Target, ribonuclease H from the Parcubacteria group: MIALYTDGGARGNPGIAGAGVHIQNEESETIEDCSKALGTATNNEAEYHAVILGLSRLIERYGGALTGMQVELKLDSELIGRQLIGTYRVKSPRLRALYNEVTRLRHSVPLLTITTIPREENKIADKLANKAMDGQK

Starting nanobody, numbered sequentially along the chain: QVQLQESGGGLVQPGGSLRLSCAASGSTFGIYMPGWYRQPPGKQREWVATIGARGNIYYADSVKGRFAISRDNAKNTVYLQMNDLKPEDTAVYYCNAQGDRGHSWGQGTQVTVSS

In silico complex, binder last:
Amino acid sequence: MIALYTDGGARGNPGIAGAGVHIQNEESETIEDCSKALGTATNNEAEYHAVILGLSRLIERYGGALTGMQVELKLDSELIGRQLIGTYRVKSPRLRALYNEVTRLRHSVPLLTITTIPREENKIADKLANKAMDGQK
Amino acid sequence: QVQLQESGGGLVQPGGSLRLSCAASGSTFGIYMPGWYRQPPGKQREWVATIGARGNIYYADSVKGRFAISRDNAKNTVYLQMNDLKPEDTAVYYCNAQGDRGHSWGQGTQVTVSS
Repeated sequence: MIALYTDGGARGNPGIAGAGVHIQNEESETIEDCSKALGTATNNEAEYHAVILGLSRLIERYGGALTGMQVELKLDSELIGRQLIGTYRVKSPRLRALYNEVTRLRHSVPLLTITTIPREENKIADKLANKAMDGQK
Repeated sequence: QVQLQESGGGLVQPGGSLRLSCAASGSTFGIYMPGWYRQPPGKQREWVATIGARGNIYYADSVKGRFAISRDNAKNTVYLQMNDLKPEDTAVYYCNAQGDRGHSWGQGTQVTVSS
């Protein structure tokens, strides 16, 4: 099972934003760390961009093999987590576009589980997101 | 943990129709993204159709207009109506309930389109 940790943040809402992704194998060894500068975005937009980044990296790395791989998406935003599993609505047109992109990527990851985790358990992805925000200064 | 049982496959001539069923037990399709995938002979498993977590329906380009995915929450079942079948639709068809803990693929159901 692969653990995909994602975190997005902004300095201001909207503000300078970044996405962080930390990917582990079953042995908790790092498969890949990445981050992405997002320019100006809201916190929620940054969270969605982190999920898009993480899923995109898995798809590029594994291709069709992903259909047989269990992936746990771990994020610390309860709002985004609940929107992705369908219990909360996505009202904003900007967030809905990002939600739809995640949905398209999820077709390549059929064994995806989505888990909301405490912020204390998402430190690596958080650090990567902050690195991306800092690099824009 | 959800267990999935696919059924409804068979041998059919080109242009024919089949309806596949996927019954879930142990859990529900509820808020997850139920979907259909297929594995053609000698190829990797590929996506066919999904009901999104918000209820929106998505199809692979190769099946748009010919296949229809649906669900019956009361029966905890997902369906795939396949019309105008072509030889390239020959595959083992699998359903899936994305987002469910510890889920895996079922046994699948064979669809063979041949004259």

All structures and binding outcomes here are computer predictions, not measurements.

Problem: What do A53V, R54K and S104A do to the starting nanobody?

Solution: Predicted binding is greatly reduced. In CDR2, A53 originally grazes target L84, I85, G86 and Y99, while R54 rests against target Y99 and the like-charged R89. S104 in CDR3 only brushes target L111. The candidate cannot be placed reliably, so the cause is unclear.

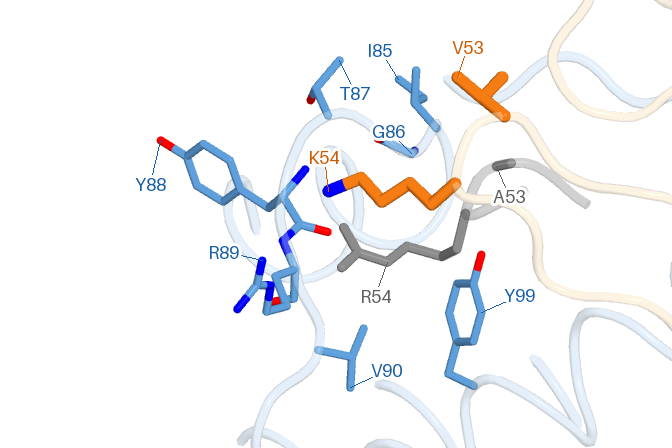
R54K and A53V near target I85, R89 and Y99, with old side chains gray, new ones orange and target residues blue. Dashes in these pictures mark polar contacts in a single prediction; only those that persist from model to model count as bonds in the text.

Problem: How does Y58H, in CDR2, fare?

Solution: It is predicted to be strongly deleterious. Y58 lies against T103 and H107 on a target helix, and histidine leaves no dependable binding mode. Its smaller, more polar ring may cover that surface poorly.

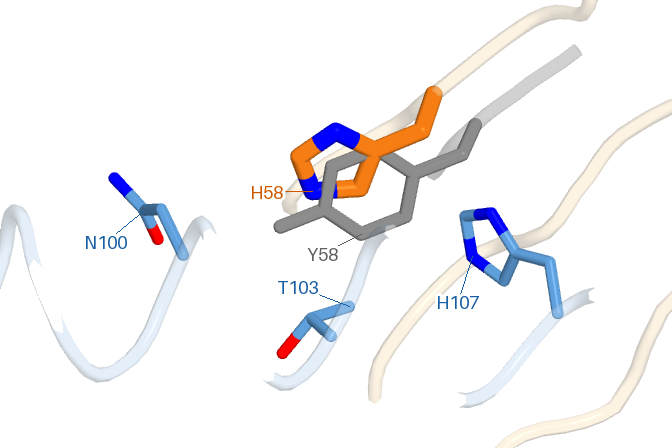
Y58H beside target N100, T103 and H107.

Problem: What about Y58R?

Solution: This candidate is expected to be a much weaker binder. Arginine has reach, but yields no convincing complex. Like histidine, it probably fails to reproduce tyrosine's fit against target T103 and H107.

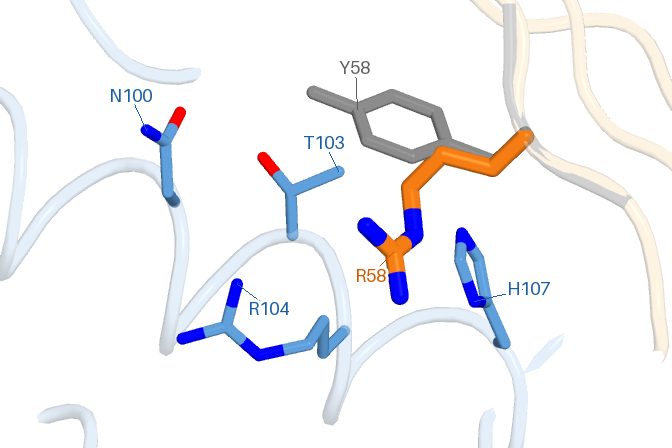
Y58R overlaid on the earlier pose, near target T103, R104 and H107.

Problem: What follows from combining I31S, T50N and N96R?

Solution: Predicted affinity is far lower. Originally, I31 in CDR1 touches target I85 and T87, T50 in CDR2 meets target H107, and N96 in CDR3 hydrogen-bonds to the backbone of target P110. Lost hydrophobic contact or crowding by arginine could be responsible, but the new arrangement is too uncertain to tell.

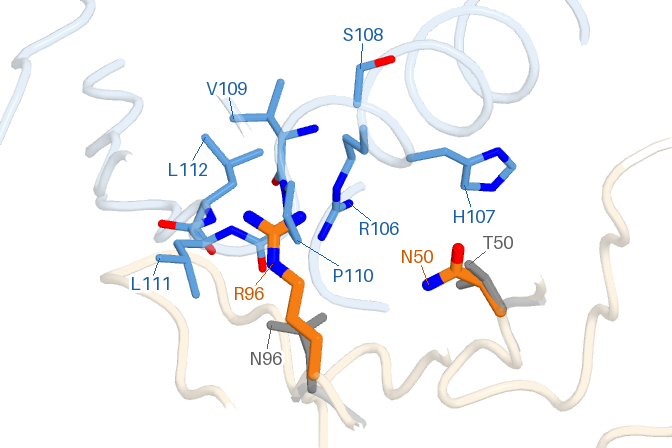
N96R and T50N overlaid on the earlier pose, near target H107 and P110.

Problem: How does CDR3 respond to G99P?

Solution: The substitution is predicted to be very harmful. G99 only skims target T113, yet proline leaves no reliable complex. Glycine's flexibility or its backbone NH, both absent in proline, may be needed here.

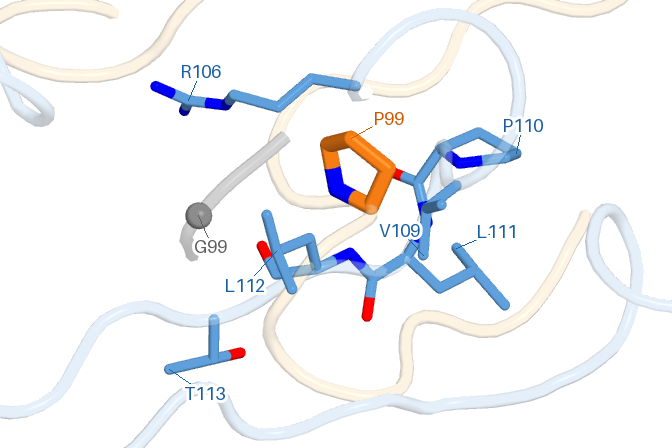
G99P overlaid on the earlier pose, near target L112 and T113.

Problem: What happens with F29S, G52D and D100R?

Solution: Predicted binding is improved, making this the best design so far. In CDR2, D52 reaches target T103 where glycine had no steady partner, and R54 gains contact with target R96. Position 29 in CDR1 still lacks a lasting contact, and position 100 in CDR3 still just grazes target T113. Fuller coverage of the helix may explain the gain, though no substitution is tested alone.

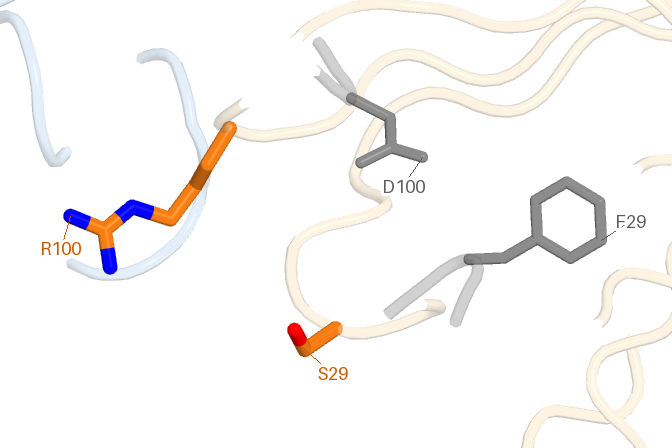
D100R and F29S, with the old binder overlaid on the new pose and no target residue close enough to draw.

Problem: From this design, what do M33F, D52Y and Y58M do?

Solution: Together they are predicted to be highly deleterious. Beforehand, M33 in CDR1 leans on target R106, D52 on target T103, and Y58 on target T103 and H107. No trustworthy placement remains, perhaps because new rings crowd the helix while a well-fitted one is removed.

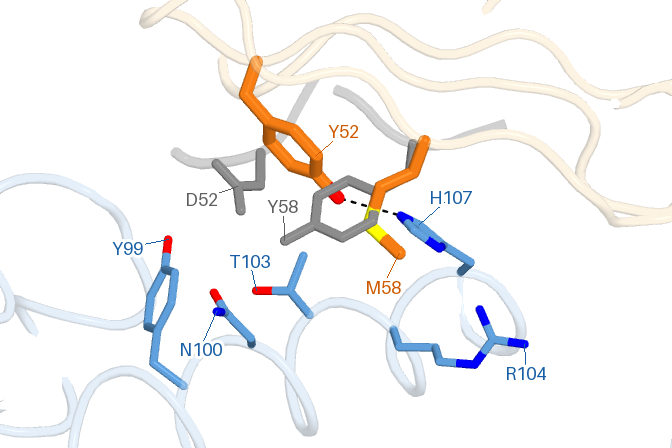
Y58M and D52Y beside target Y99, T103 and H107.

Problem: What is the effect of H103S in CDR3?

Solution: Predicted affinity is much higher, and this becomes the best design so far. H103 touches target Q70 and L111 and hydrogen-bonds to the latter's backbone. Serine stays against target L111 but bonds to the backbone of target L112. Binder Q98 and W105 regain hydrogen bonds to the backbones of target V109 and T67, respectively, and framework Y37 settles against target H107. A small polar side chain probably lets CDR3 sit better along the target strand.

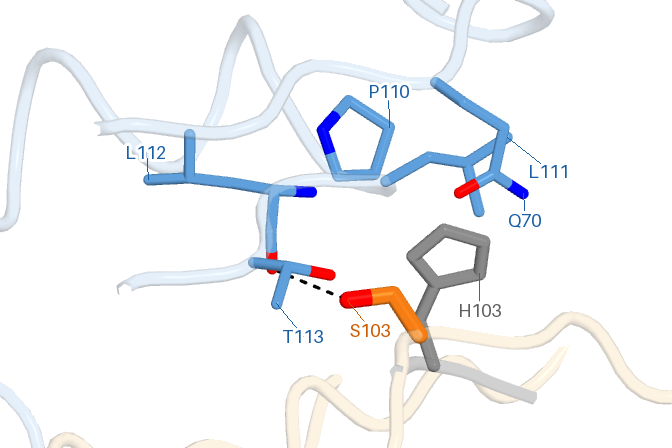
H103S beside target Q70, L111 and L112.

Problem: How do Y32P, A53G and S103L affect that design?

Solution: Predicted binding is sharply reduced. Y32 in CDR1 and A53 both touch target I85, the A53 backbone bonds to target Y99, and S103 bonds to the backbone of target L112. The candidate has no credible pose. Proline and glycine may disturb the loops, while leucine replaces a hydroxyl with bulk.

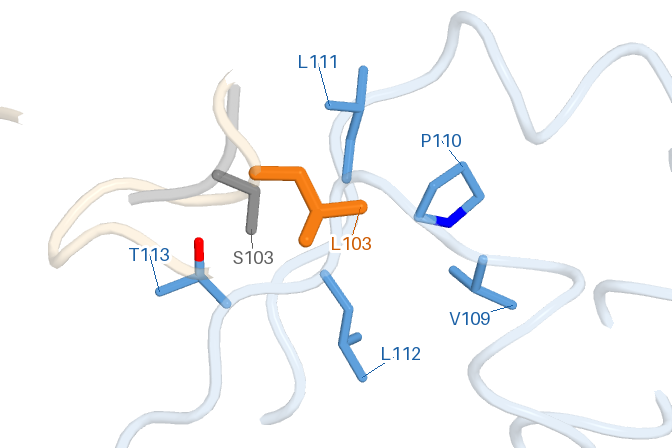
S103L overlaid on the earlier pose, near target L111 and L112.

Problem: What comes of Y32M, T50L and Y58K?

Solution: A far weaker binder is expected. In the best design so far, Y32 touches target I85, T50 hydrogen-bonds to target H107, and Y58 to target N100. Removing those hydroxyls and rings could explain why no dependable complex emerges.

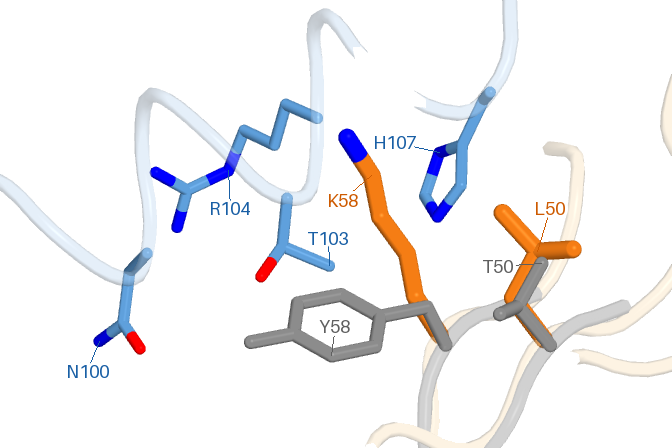
Y58K and T50L overlaid on the earlier pose, near target N100 and H107.

Problem: What does Y32D do alone?

Solution: It is predicted to be harmful. Aspartate keeps tyrosine's contact with target I85 and adds a salt bridge to target R106. Elsewhere, gains include a hydrogen bond from binder N56 to target N100, but the binder's R54 backbone loses its bond to target Y99. The contacts do not clearly explain the decline, although stripping water from a charge can cost more than a salt bridge repays.

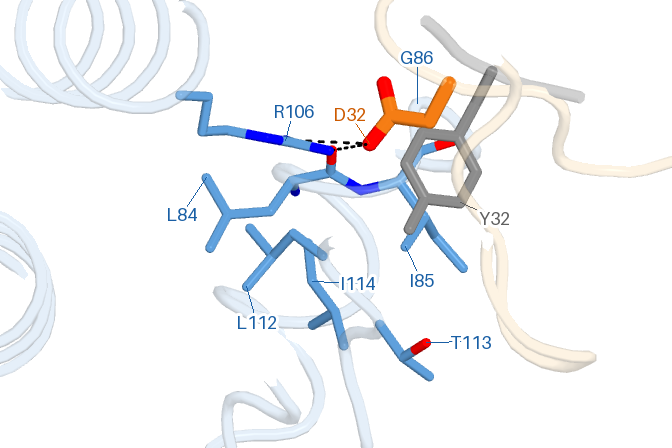
Y32D beside target I85 and R106.

Problem: And Y32E with M33L and Q98V?

Solution: Predicted affinity is much lower. Y32 and M33 contact target I85 and R106, respectively, while Q98 in CDR3 hydrogen-bonds to target R106 and the backbone of target V109 and P110. Valine's side chain cannot make such bonds, a plausible cause, though the candidate's placement is unresolved.

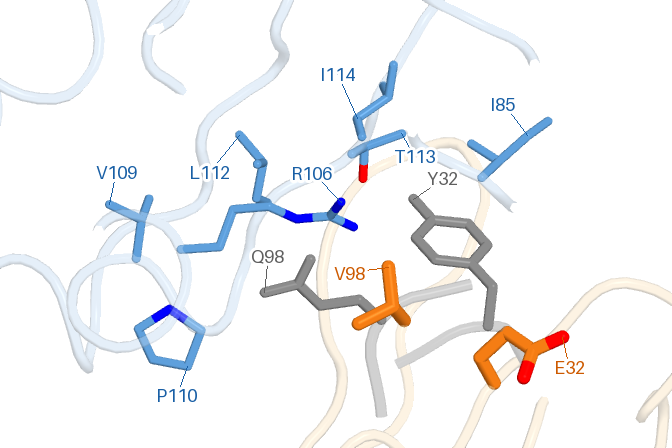
Q98V and Y32E overlaid on the earlier pose, near target I85, R106 and P110.

Problem: How do D52N, A53S and N96M fare?

Solution: They are predicted to be severely deleterious. Before the change, D52 meets target Y99 and T103, A53 meets target I85, and N96 bonds to the backbone of target P110. With no reliable structure afterward, the lost charge, added hydroxyl and lost amide all remain possible causes.

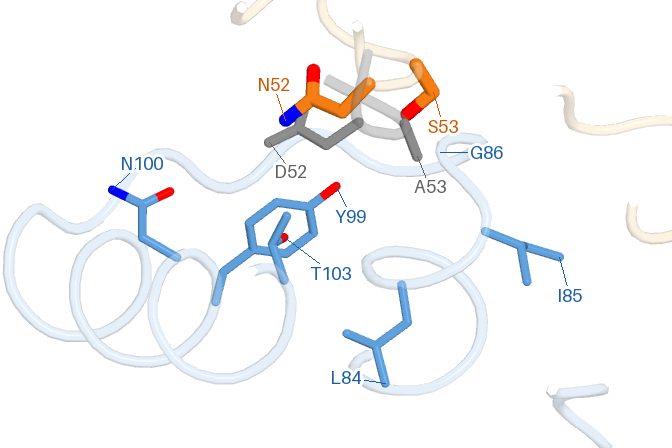
A53S and D52N overlaid on the earlier pose, near target I85, Y99 and T103.

Problem: What if Y32D comes with M33L and G102S?

Solution: The combination is predicted to be beneficial and becomes the best design so far. D32 again forms a salt bridge with target R106, against which L33 lies as methionine did. Position 102 in CDR3 still only brushes target T113. Binder Y58 gains contact with target R104, and Q98 bonds to the backbone of target R106, while D52 leaves target T103 and the S103 hydrogen bond moves from target L112 to L111. Since Y32D alone lowers predicted affinity, M33L, G102S or both make the difference, perhaps by adjusting the fit around target R106.

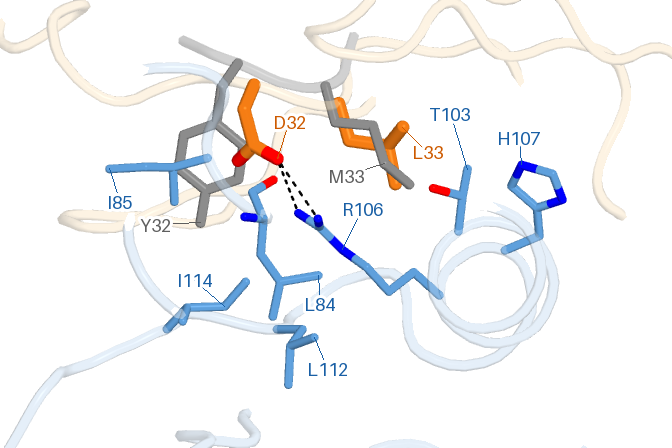
Y32D and M33L beside target I85, T103 and R106.

Problem: What do D32V, Y58M and R100P do from here?

Solution: Predicted binding is greatly reduced. Positions 32 and 100 still touch target I85, but the salt bridge to target R106 disappears. M58 stays against target T103 and H107, yet loses tyrosine's hydrogen bond to target N100 and its contact with target R104. Binder D52 and R54 also leave target Y99. Nonpolar contact alone seems a poor replacement.

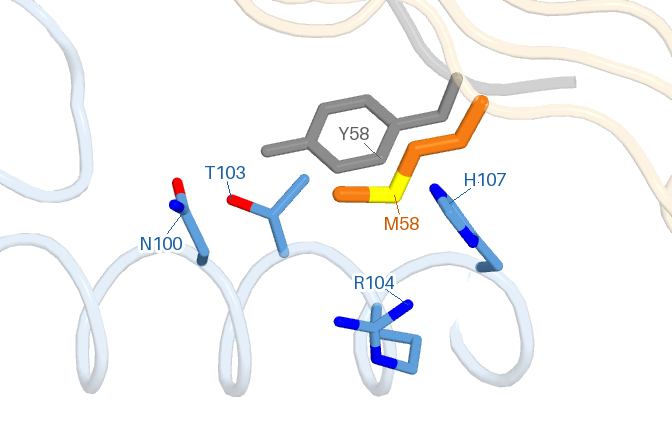
Y58M beside target N100, T103, R104 and H107.

Problem: What results from L33I, D52T and Q98V?

Solution: This candidate is expected to bind far more weakly. Beforehand, L33 and Q98 both engage target R106, and D52 touches target Y99. No convincing pose survives. Each replacement branches near the backbone and may fit awkwardly, and valine also lacks glutamine's amide.

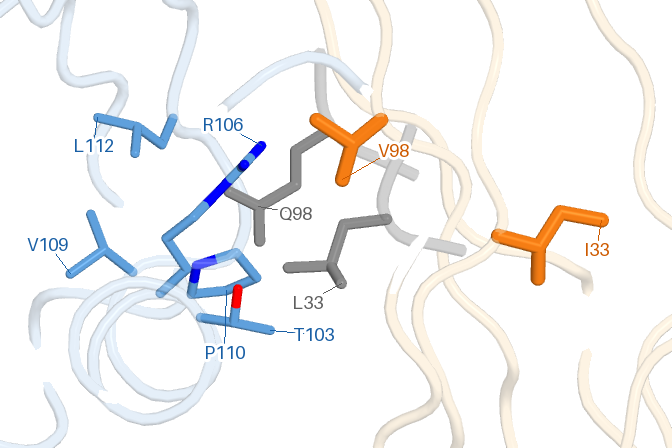
Q98V and L33I beside target R106, V109 and P110.

Problem: What does Q98G do by itself?

Solution: It is predicted to be very harmful. Glutamine's hydrogen bonds to target R106 and V109 vanish, and glycine hardly reaches target R106 or P110. The nanobody shifts, with Y37, D52 and R54 losing their packing against target H107, Y99 and V90, respectively. Q98 therefore appears to anchor the wider interface.

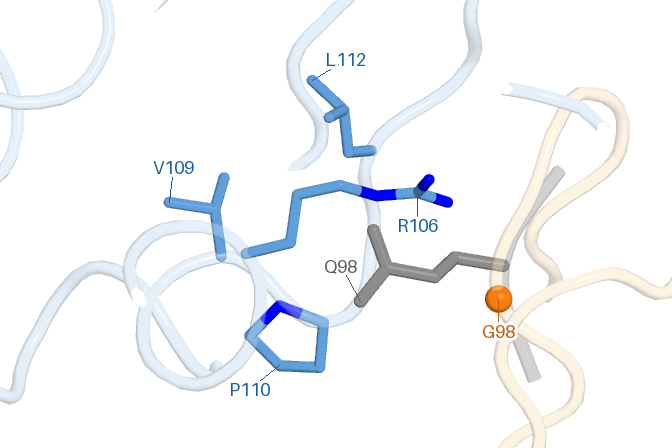
Q98G beside target R106, V109 and P110.

The best design overall carries F29S, Y32D, M33L, G52D, D100R, G102S and H103S, and is predicted to bind far better than the starting nanobody: QVQLQESGGGLVQPGGSLRLSCAASGSTSGIDLPGWYRQPPGKQREWVATIDARGNIYYADSVKGRFAISRDNAKNTVYLQMNDLKPEDTAVYYCNAQGRRSSSWGQGTQVTVSS

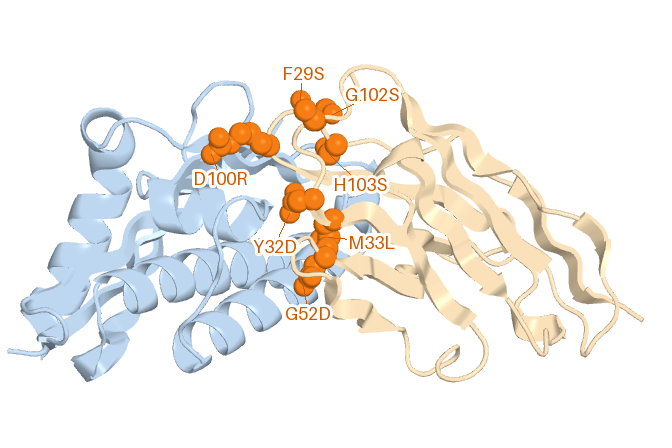
The final complex, with the target pale blue, the binder pale orange and side chains that differ from the start as orange spheres.

The predictions favor a binder that covers the target helix from R96 to H107 and hydrogen-bonds to the backbone just beyond it. On the helix, this means tyrosine at binder position 58, supported by T50 and framework Y37 and W47 around target H107, and by D52 and R54 at target Y99. Along the target backbone, it means the amides of Q98 and N96, glycine at 99 and a small polar serine at 103, with framework W105 covering target P110 and L111.

Aspartate at 32, facing target R106, is favored in company with L33 and S102, but not alone. The predictions argue against replacing Y58 or Q98, putting proline at 99, or trading these hydrogen-bonding side chains for purely hydrophobic ones.